# Redesigning a nanobody against a bacterial repeat protein

The target is a bacterial repeat domain-containing protein from Albitalea terrae.

Target sequence: MAASCGGGGSDAGSPPFGTAGSGGLSPTKPTTPTSGTQALTVTVIGSGSVISSPAGVNCTSVCTTSFSRGTLVQLTATPGTGVTFSGWTGDCTGQSCSVSMTTDHKVVATFQ

Starting nanobody, numbered sequentially rather than by an antibody scheme: EVQLVESGGGLVQAGGSLRLSCVASGIVRDPMMMAWYRQPPGNERDWVATIKAVDARLADSVKGRFTVSRDNAKNTLYLQMNSLEPEDTATYYCWDPARQIWGQGTLVTVSS

In silico complex, binder last:
């Protein structure tokens, strides 16, 4: 039962119990209130940019963007003129960065 | 807990100089990367400079005017700002990428 979290807000047919006359009021349902979004903070060092898939991050400095919980976010770093991408630190490492938004994440992209 | 405290900001005439300091509290004994950012009034926080060991990098807008250095014995990061312009007016922050902590900032105002 609670194995599936309460569905999206557009589910038709939330089953009210025999509550009389409840026009438009939401019935109490057995949901575990898990955060619906998680924050991704991207900090850019040096001259370059970071974009995300799915779209949401387009960052040249210090940016925080929210994604739906559970979203797999891929970050792409593009160096500016005359620099190269040195790599990710924080919640990513190395030359590629994908994060699952089951919690907040903070990543650092370094260009030098 | 490690904290960063900036100091040395103030009001200065265009063409003048200031030296900012960032003192790390707590025990930090590695040649970690440290950075300076600035946030002009009403704008986003922008990268200014980075130092890693002895390798310093500066944003193009401040090259030749600013110098970054550090004193490991005092756990202090410095930003020497020369030939200041009104466009350099901002709150200046130090940033520890490894711990992802910001200082509180120090305001620099450059008047013409």
């Amino acid at each position: 039962m609670a194995a599936s979290c309460g569905g999206g807000g557009s589910d038709a047919g939330s089953p009210p119990f025999g509550t009389a006359g409840s026009g438009g009021l939401s019935p109490t349902k057995p949901t575990t209130p898990t955060s619906g979004t998680q924050a991704l903070t991207v900090t850019v060092i040096g001259s370059g940019s970071v974009i995300s898939s799915p779209a949401g991050v387009n960052c040249t400095s210090v940016c925080t963007t929210s994604f739906s919980r559970g979203t797999l976010v891929q970050l792409t770093a593009t160096p500016g003129t005359g620099v190269t991408f040195s790599g990710w630190t924080g919640d990513c490492t190395g030359q590629s960065c994908s994060v699952s938004m089951t919690t907040d994440h903070k990543v650092v992209a370094t260009f030098q | 807990e490690v904290q960063l405290v900036e100091s040395g900001g103030g009001l200065v005439q265009a063409g003048g100089s200031l030296r900012l300091s960032c003192v790390a509290s707590g025990i930090v004994r590695d040649p970690m990367m440290m950075a300076w950012y600035r946030q002009p009034p009403g704008n986003e926080r922008d990268w200014v400079a980075t130092i890693k060991a002895v390798d310093a990098r500066l944003a193009d807008s401040v090259k030749g005017r600013f110098t970054v250095s550090r004193d490991n014995a005092k756990n202090t990061l410095y930003l020497q700002m020369n030939s200041l312009e009104p466009e350099d007016t901002a709150t200046y922050y130090c940033w520890d990428p490894a711990r992802q902590i910001w200082g509180q900032g120090t305001l620099v105002t450059v008047s013409s």

All structures and binding effects here are predictions from computer-built interfaces, not measurements.

1. The first round changes the binder's threonine 50 to histidine, arginine 57 to phenylalanine and glutamine 100 to methionine. The calculation strongly favors the result. In the CDR2 loop, His50 keeps threonine's contact with target Ile45 and adds a hydrogen bond to target Gln112, while Phe57 lies against that glutamine, which arginine only grazed. In CDR3, Met100 stays against target Lys106 but loses a hydrogen bond to its backbone and contact with target Val108. Closer engagement of Gln112 may explain the gain, though no replacement is tested alone. This design becomes the template for further changes.

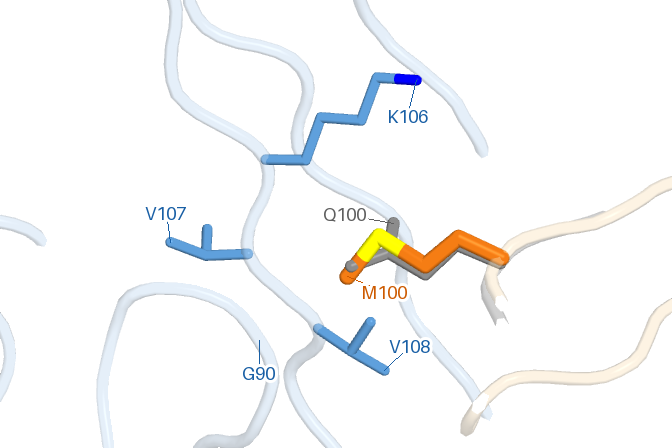
Glutamine 100 to methionine near target Lys106 and Val108, with the old side chain gray, the new one orange and target residues blue. Dashes in these pictures mark polar contacts in a single prediction; the text counts only contacts that most of the models share.

2. Methionine 33 to asparagine, histidine 50 to proline and phenylalanine 57 to alanine give what is expected to be a much weaker binder. In the template, Met33 of CDR1 and His50 both touch target Ile45, and His50 and Phe57 engage target Gln112. The smaller replacements plausibly give up much of this, but the variant cannot be placed reliably, so its contacts are unknown.

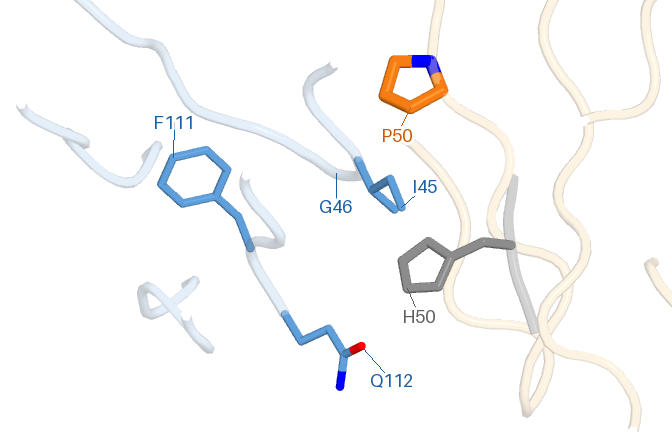
Histidine 50 to proline, overlaid on the template's pose near target Ile45 and Gln112.

3. Lysine 52 to arginine, proline 97 to serine and methionine 100 to leucine are together disfavored. Arg52 in CDR2 only skims the target, as lysine did, and Leu100 keeps the contact with target Lys106. Ser97 in CDR3 loses proline's contact with target Ile45, and the binder's framework Tyr37 comes away from target Thr43. The lost packing may be the cost.

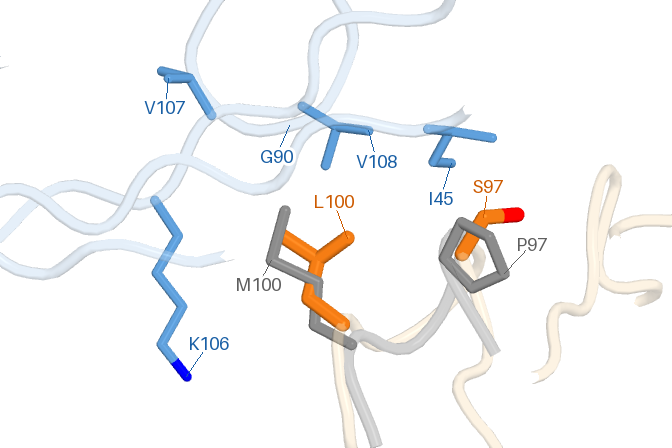
Methionine 100 to leucine and proline 97 to serine, with target Ile45, Lys106 and Val108.

4. This round tries histidine 50 to methionine, tryptophan 95 to phenylalanine and proline 97 to glutamine. A weaker binder is expected. Phe95 in CDR3 meets target Thr43, Ile45 and Val108 as tryptophan did, and Gln97 still reaches Ile45. Met50 touches target Ile45 and Gln112 but lacks histidine's hydrogen bond. That loss may outweigh the added packing of binder Met33 on target Thr110 and binder Met100 on target Val108.

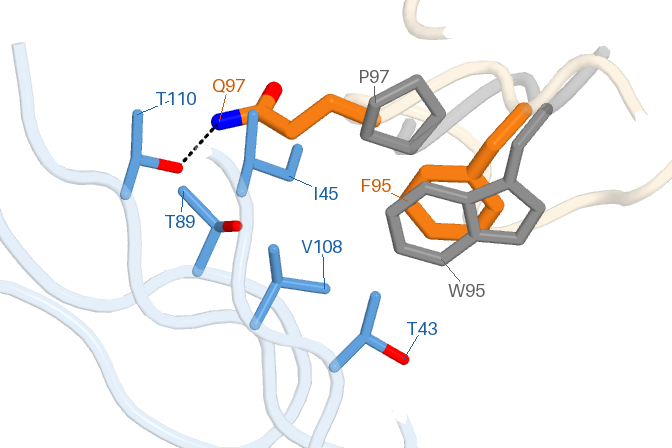
Tryptophan 95 to phenylalanine and proline 97 to glutamine, with target Thr43, Ile45 and Val108.

5. Next come histidine 50 to serine, lysine 52 to glycine, phenylalanine 57 to leucine and proline 97 to serine, a set the calculation strongly disfavors. Leu57 still rests on target Gln112, but Ser50 loses the hydrogen bond and hardly reaches target Ile45. Gly52 and Ser97 make no lasting contact, and the binder shifts position. The small side chains probably leave the hydrophobic Ile45 poorly covered.

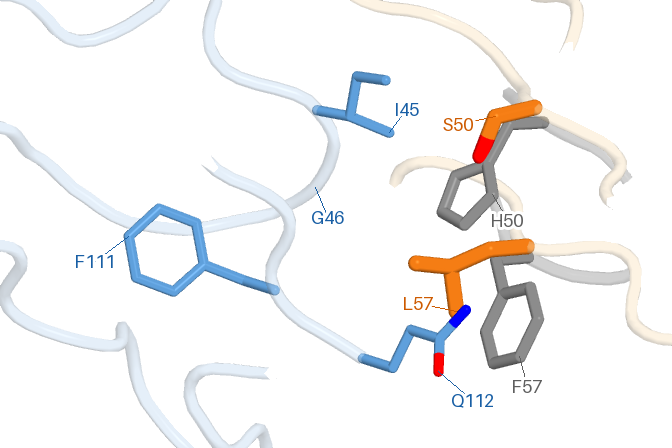
Histidine 50 to serine and phenylalanine 57 to leucine, near target Ile45 and Gln112.

6. With lysine 52 to arginine, alanine 56 to leucine and phenylalanine 57 to asparagine, all in CDR2, the design is expected to bind more weakly. Arg52 gains a hydrogen bond to target Gln112, but His50 loses its own, and Asn57 only brushes the glutamine. Position 56 has no stable contact before or after. The new polar link seems a poor trade for the histidine bond and phenylalanine packing.

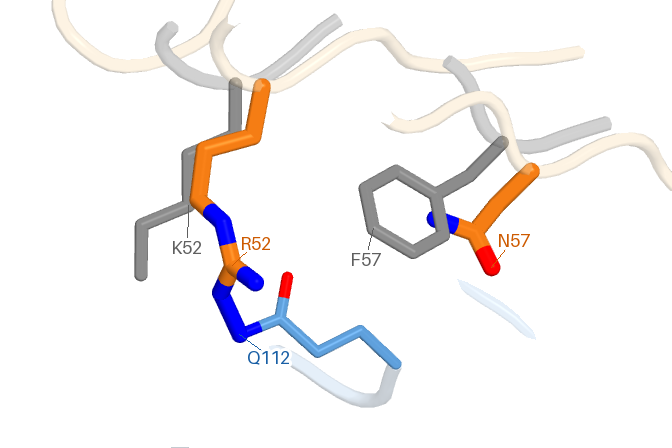
Phenylalanine 57 to asparagine and lysine 52 to arginine, beside target Gln112.

7. Phenylalanine 57 to tyrosine is paired with methionine 100 to proline, and the pair is heavily disfavored. The old side chains lay against target Gln112 and Lys106, respectively, but no dependable structure emerges for the new complex. Proline could distort CDR3, or tyrosine's hydroxyl could fit badly. There are no contacts to decide between them.

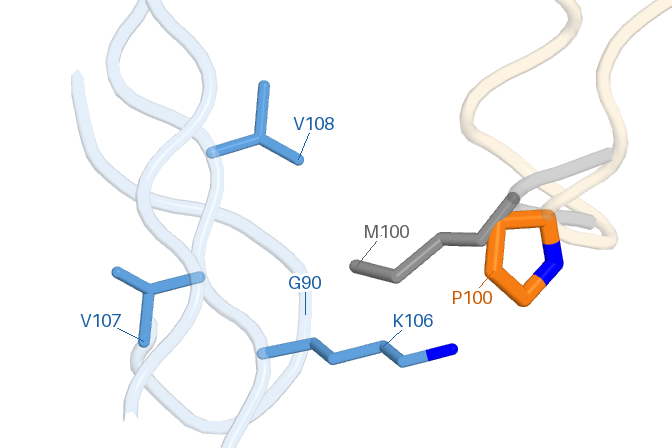
Methionine 100 to proline, overlaid on the template's pose near target Gly90 and Lys106.

8. Changing histidine 50 to asparagine and methionine 100 to glutamate is expected to weaken binding greatly. Asn50 preserves both the contact with target Ile45 and the hydrogen bond to target Gln112. Glu100 still lies along target Lys106, seemingly a good partner, but it also brings a negative charge close to target Asp91. Repulsion is a likely cause, although losing the histidine ring may contribute.

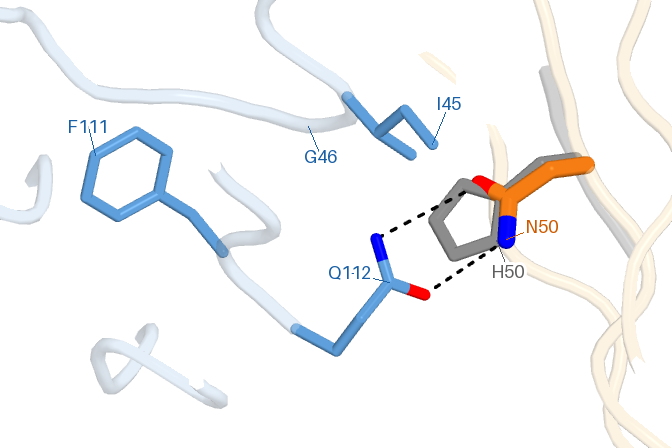
Histidine 50 to asparagine, with target Ile45 and Gln112.

9. The replacements are lysine 52 to arginine, phenylalanine 57 to tyrosine, tryptophan 95 to leucine and proline 97 to aspartate. The calculation disfavors them by a wide margin. In the template, Trp95 spans target Thr43, Ile45 and Val108, with Pro97 also on Ile45. Removing a ring and adding a charge beside this largely nonpolar patch could be costly, but the variant's placement is too uncertain to tell.

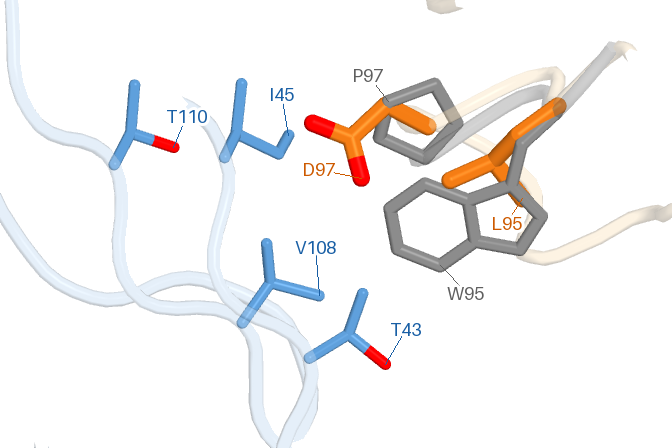
Proline 97 to aspartate and tryptophan 95 to leucine, overlaid on the template's pose near target Thr43, Ile45 and Val108.

10. Methionine 33 to phenylalanine, lysine 52 to arginine, alanine 53 to glycine and tryptophan 95 to tyrosine give what is expected to be a stronger binder. Phe33 keeps methionine's contact with target Ile45 and extends to target Thr110. Tyr95 holds target Thr43 and Ile45 but releases target Val108, which binder Met100 now reaches. Binder Tyr37 leaves Thr43, Arg52 stays peripheral and Gly53 makes no lasting contact. Better coverage of the target's strands may account for the gain, and all four replacements enter the template.

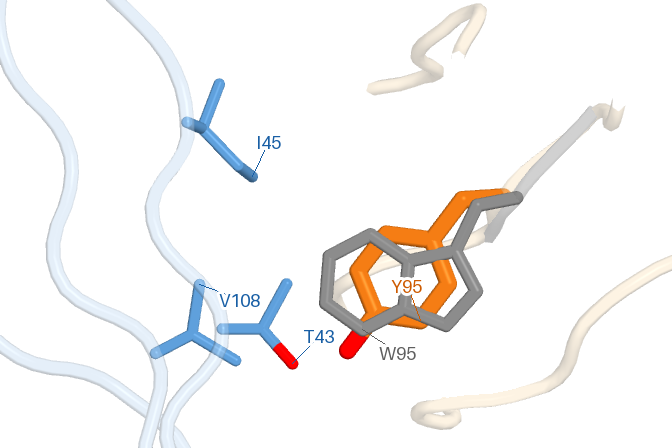
Tryptophan 95 to tyrosine, with target Thr43, Ile45 and Val108.

11. Phenylalanine 33 to leucine, phenylalanine 57 to serine and tyrosine 95 back to tryptophan are strongly disfavored as a group. Trp95 recovers target Val108, but Leu33 only grazes target Ile45 and Thr110, and Ser57 loses hold of target Gln112. Since tryptophan served in the earlier template, the missing phenylalanine rings are the likelier reason for so large a drop.

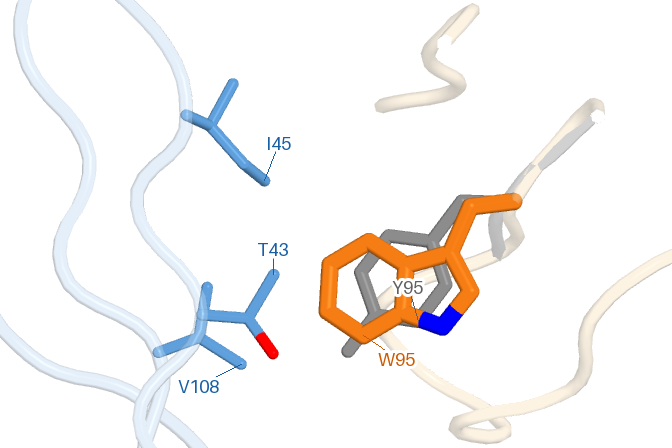
Tyrosine 95 to tryptophan, with target Thr43, Ile45 and Val108.

12. This round combines phenylalanine 57 to tyrosine with tyrosine 95 to alanine. Much weaker binding is expected. Tyr57 sits on target Gln112 as phenylalanine did, whereas Ala95 no longer reaches target Thr43 or Ile45, and binder Met100 slips off target Val108. The contacts point to the gap at position 95, without ruling out a cost from Tyr57.

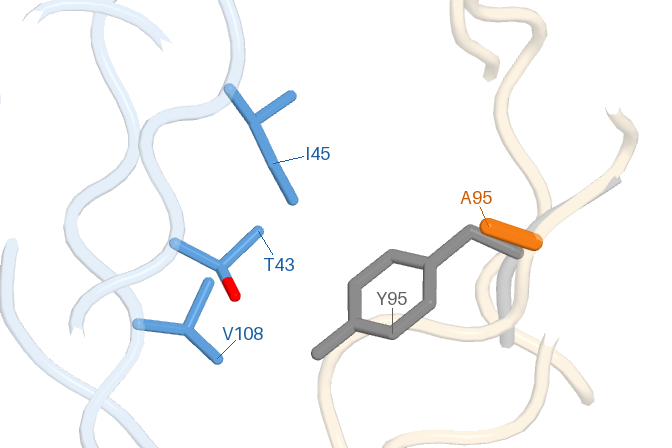
Tyrosine 95 to alanine, with target Thr43, Ile45 and Val108.

13. Valine 28 to phenylalanine is paired with proline 97 to alanine, and the calculation favors the pair. Position 28 in CDR1 makes no stable target contact in either form. Ala97 lightly touches target Ile45 and Val108, where proline sat firmly against Ile45. These contacts do not explain the gain, which might come from altered loop shape. Both replacements join the template.

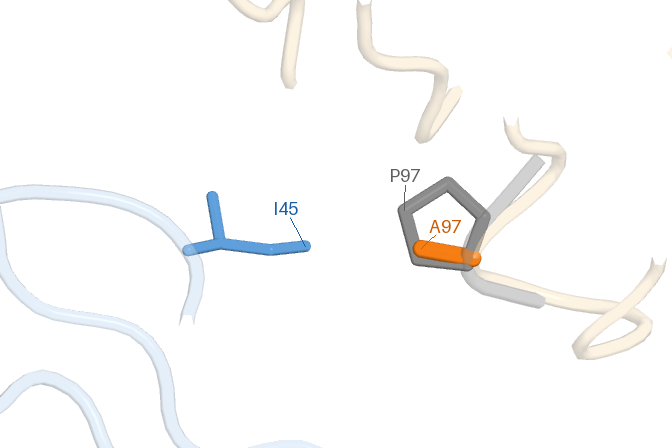
Proline 97 to alanine, beside target Ile45.

14. After phenylalanine 33 to leucine, histidine 50 to threonine and alanine 98 to leucine, the design is expected to be a far weaker binder. Leu33 and Thr50 both still meet target Ile45, but the first loses target Thr110 and the second the hydrogen bond to target Gln112. Position 98 in CDR3 remains without a steady partner. Touching Ile45 alone appears insufficient at positions 33 and 50.

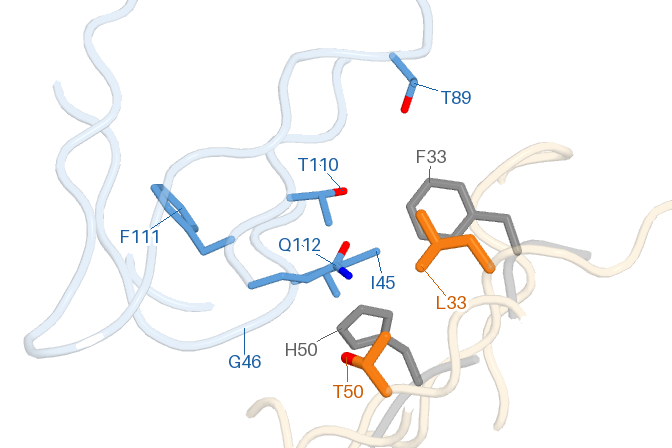
Histidine 50 to threonine and phenylalanine 33 to leucine, with target Ile45, Thr110 and Gln112.

15. Phenylalanine 33 to valine, tyrosine 95 to lysine and methionine 100 to isoleucine come next, and they are sharply disfavored. The template's two rings cover target Ile45, while Met100 touches target Gly90, Lys106 and Val108. No reliable binding arrangement is found for the variant. One plausible reading is that a short valine and a charged lysine cannot replace rings on a hydrophobic surface.

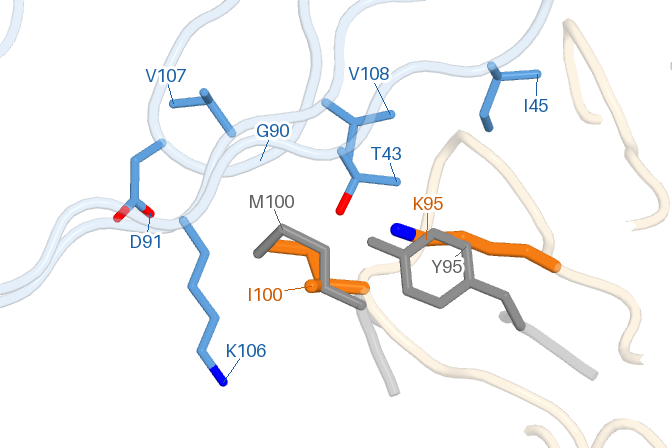
Methionine 100 to isoleucine and tyrosine 95 to lysine, with target Thr43, Ile45, Lys106 and Val108.

16. The round brings phenylalanine 33 to leucine, tyrosine 95 to isoleucine, alanine 97 to tryptophan and methionine 100 to glutamate. The expectation is a much weaker binder. The changes remove two rings from target Ile45, add bulk where alanine just reached it, and restore the acid that approached target Asp91 in round 8. Any of these could matter, but the modelled complex is too uncertain to show new contacts.

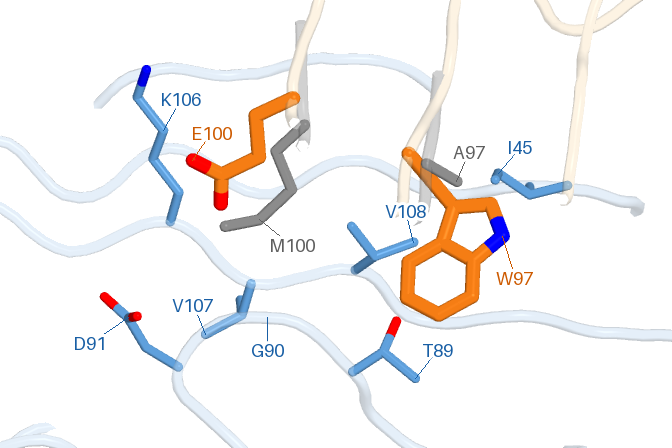
Methionine 100 to glutamate and alanine 97 to tryptophan, with target Ile45, Asp91 and Lys106.

17. Phenylalanine 57 to lysine, alanine 97 to valine and alanine 98 to valine are disfavored by the calculation. Val97 makes fuller contact with target Ile45, while Val98, like alanine, finds no lasting partner. Lys57 only skims target Gln112, and binder His50 loses its hydrogen bond there. As in round 6, this suggests that a nonpolar side chain at 57 helps keep the histidine and glutamine aligned.

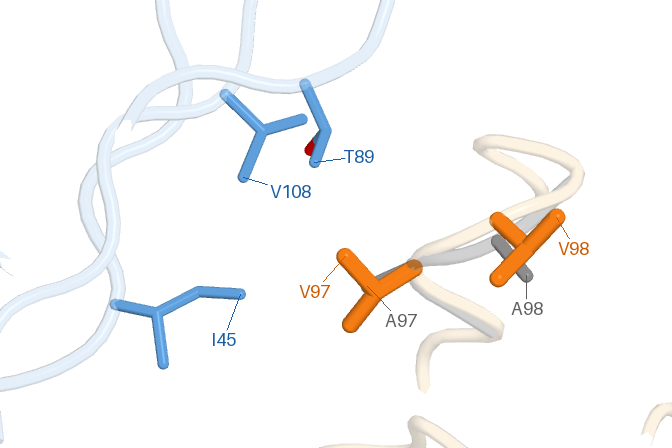
Alanine 97 to valine and alanine 98 to valine, with target Ile45, Thr89 and Val108.

The best design is the template from round 13, carrying the replacements of rounds 1, 10 and 13: Phe28, Phe33, His50, Arg52, Gly53, Phe57, Tyr95, Ala97 and Met100. Its interface is modelled with confidence, and it is expected to be a much stronger binder than the starting nanobody.

Final sequence: EVQLVESGGGLVQAGGSLRLSCVASGIFRDPMFMAWYRQPPGNERDWVAHIRGVDAFLADSVKGRFTVSRDNAKNTLYLQMNSLEPEDTATYYCYDAARMIWGQGTLVTVSS

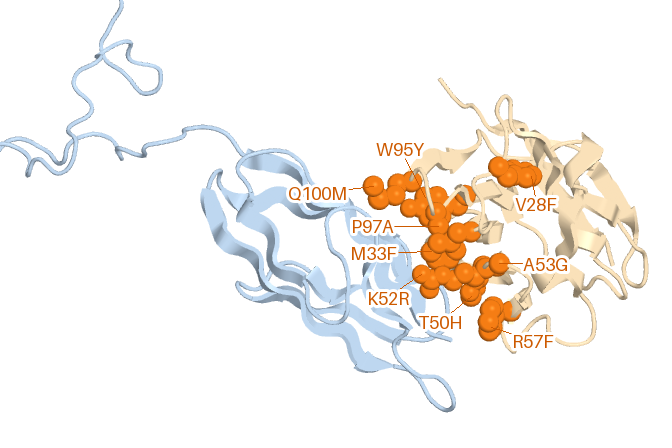
The final complex, with the target pale blue, the binder pale orange and side chains that differ from the start as orange spheres.

The predictions favor a binder that surrounds target Ile45 with rings, here Phe33, Trp47, His50 and Tyr95, with Phe33 also reaching target Thr110 and Tyr95 target Thr43. At target Gln112, they favor a hydrogen bond from His50 alongside packing from Phe57. Position 100 suits a flexible, uncharged side chain such as methionine against target Gly90, Lys106 and Val108. The unchanged framework supplies the rest: binder Tyr37 and Trp102 rest on target Val62, and hydrogen bonds involving backbone atoms link binder Tyr37 to target Val44 and binder Arg45 to target Ser61.

The predictions disfavor designs that lose the rings at 33, 50, 57 or 95, or put glutamate at 100 near target Asp91. Close packing at 97 appears dispensable, since alanine serves there. Because every round changes several residues, these preferences are inferred from combinations.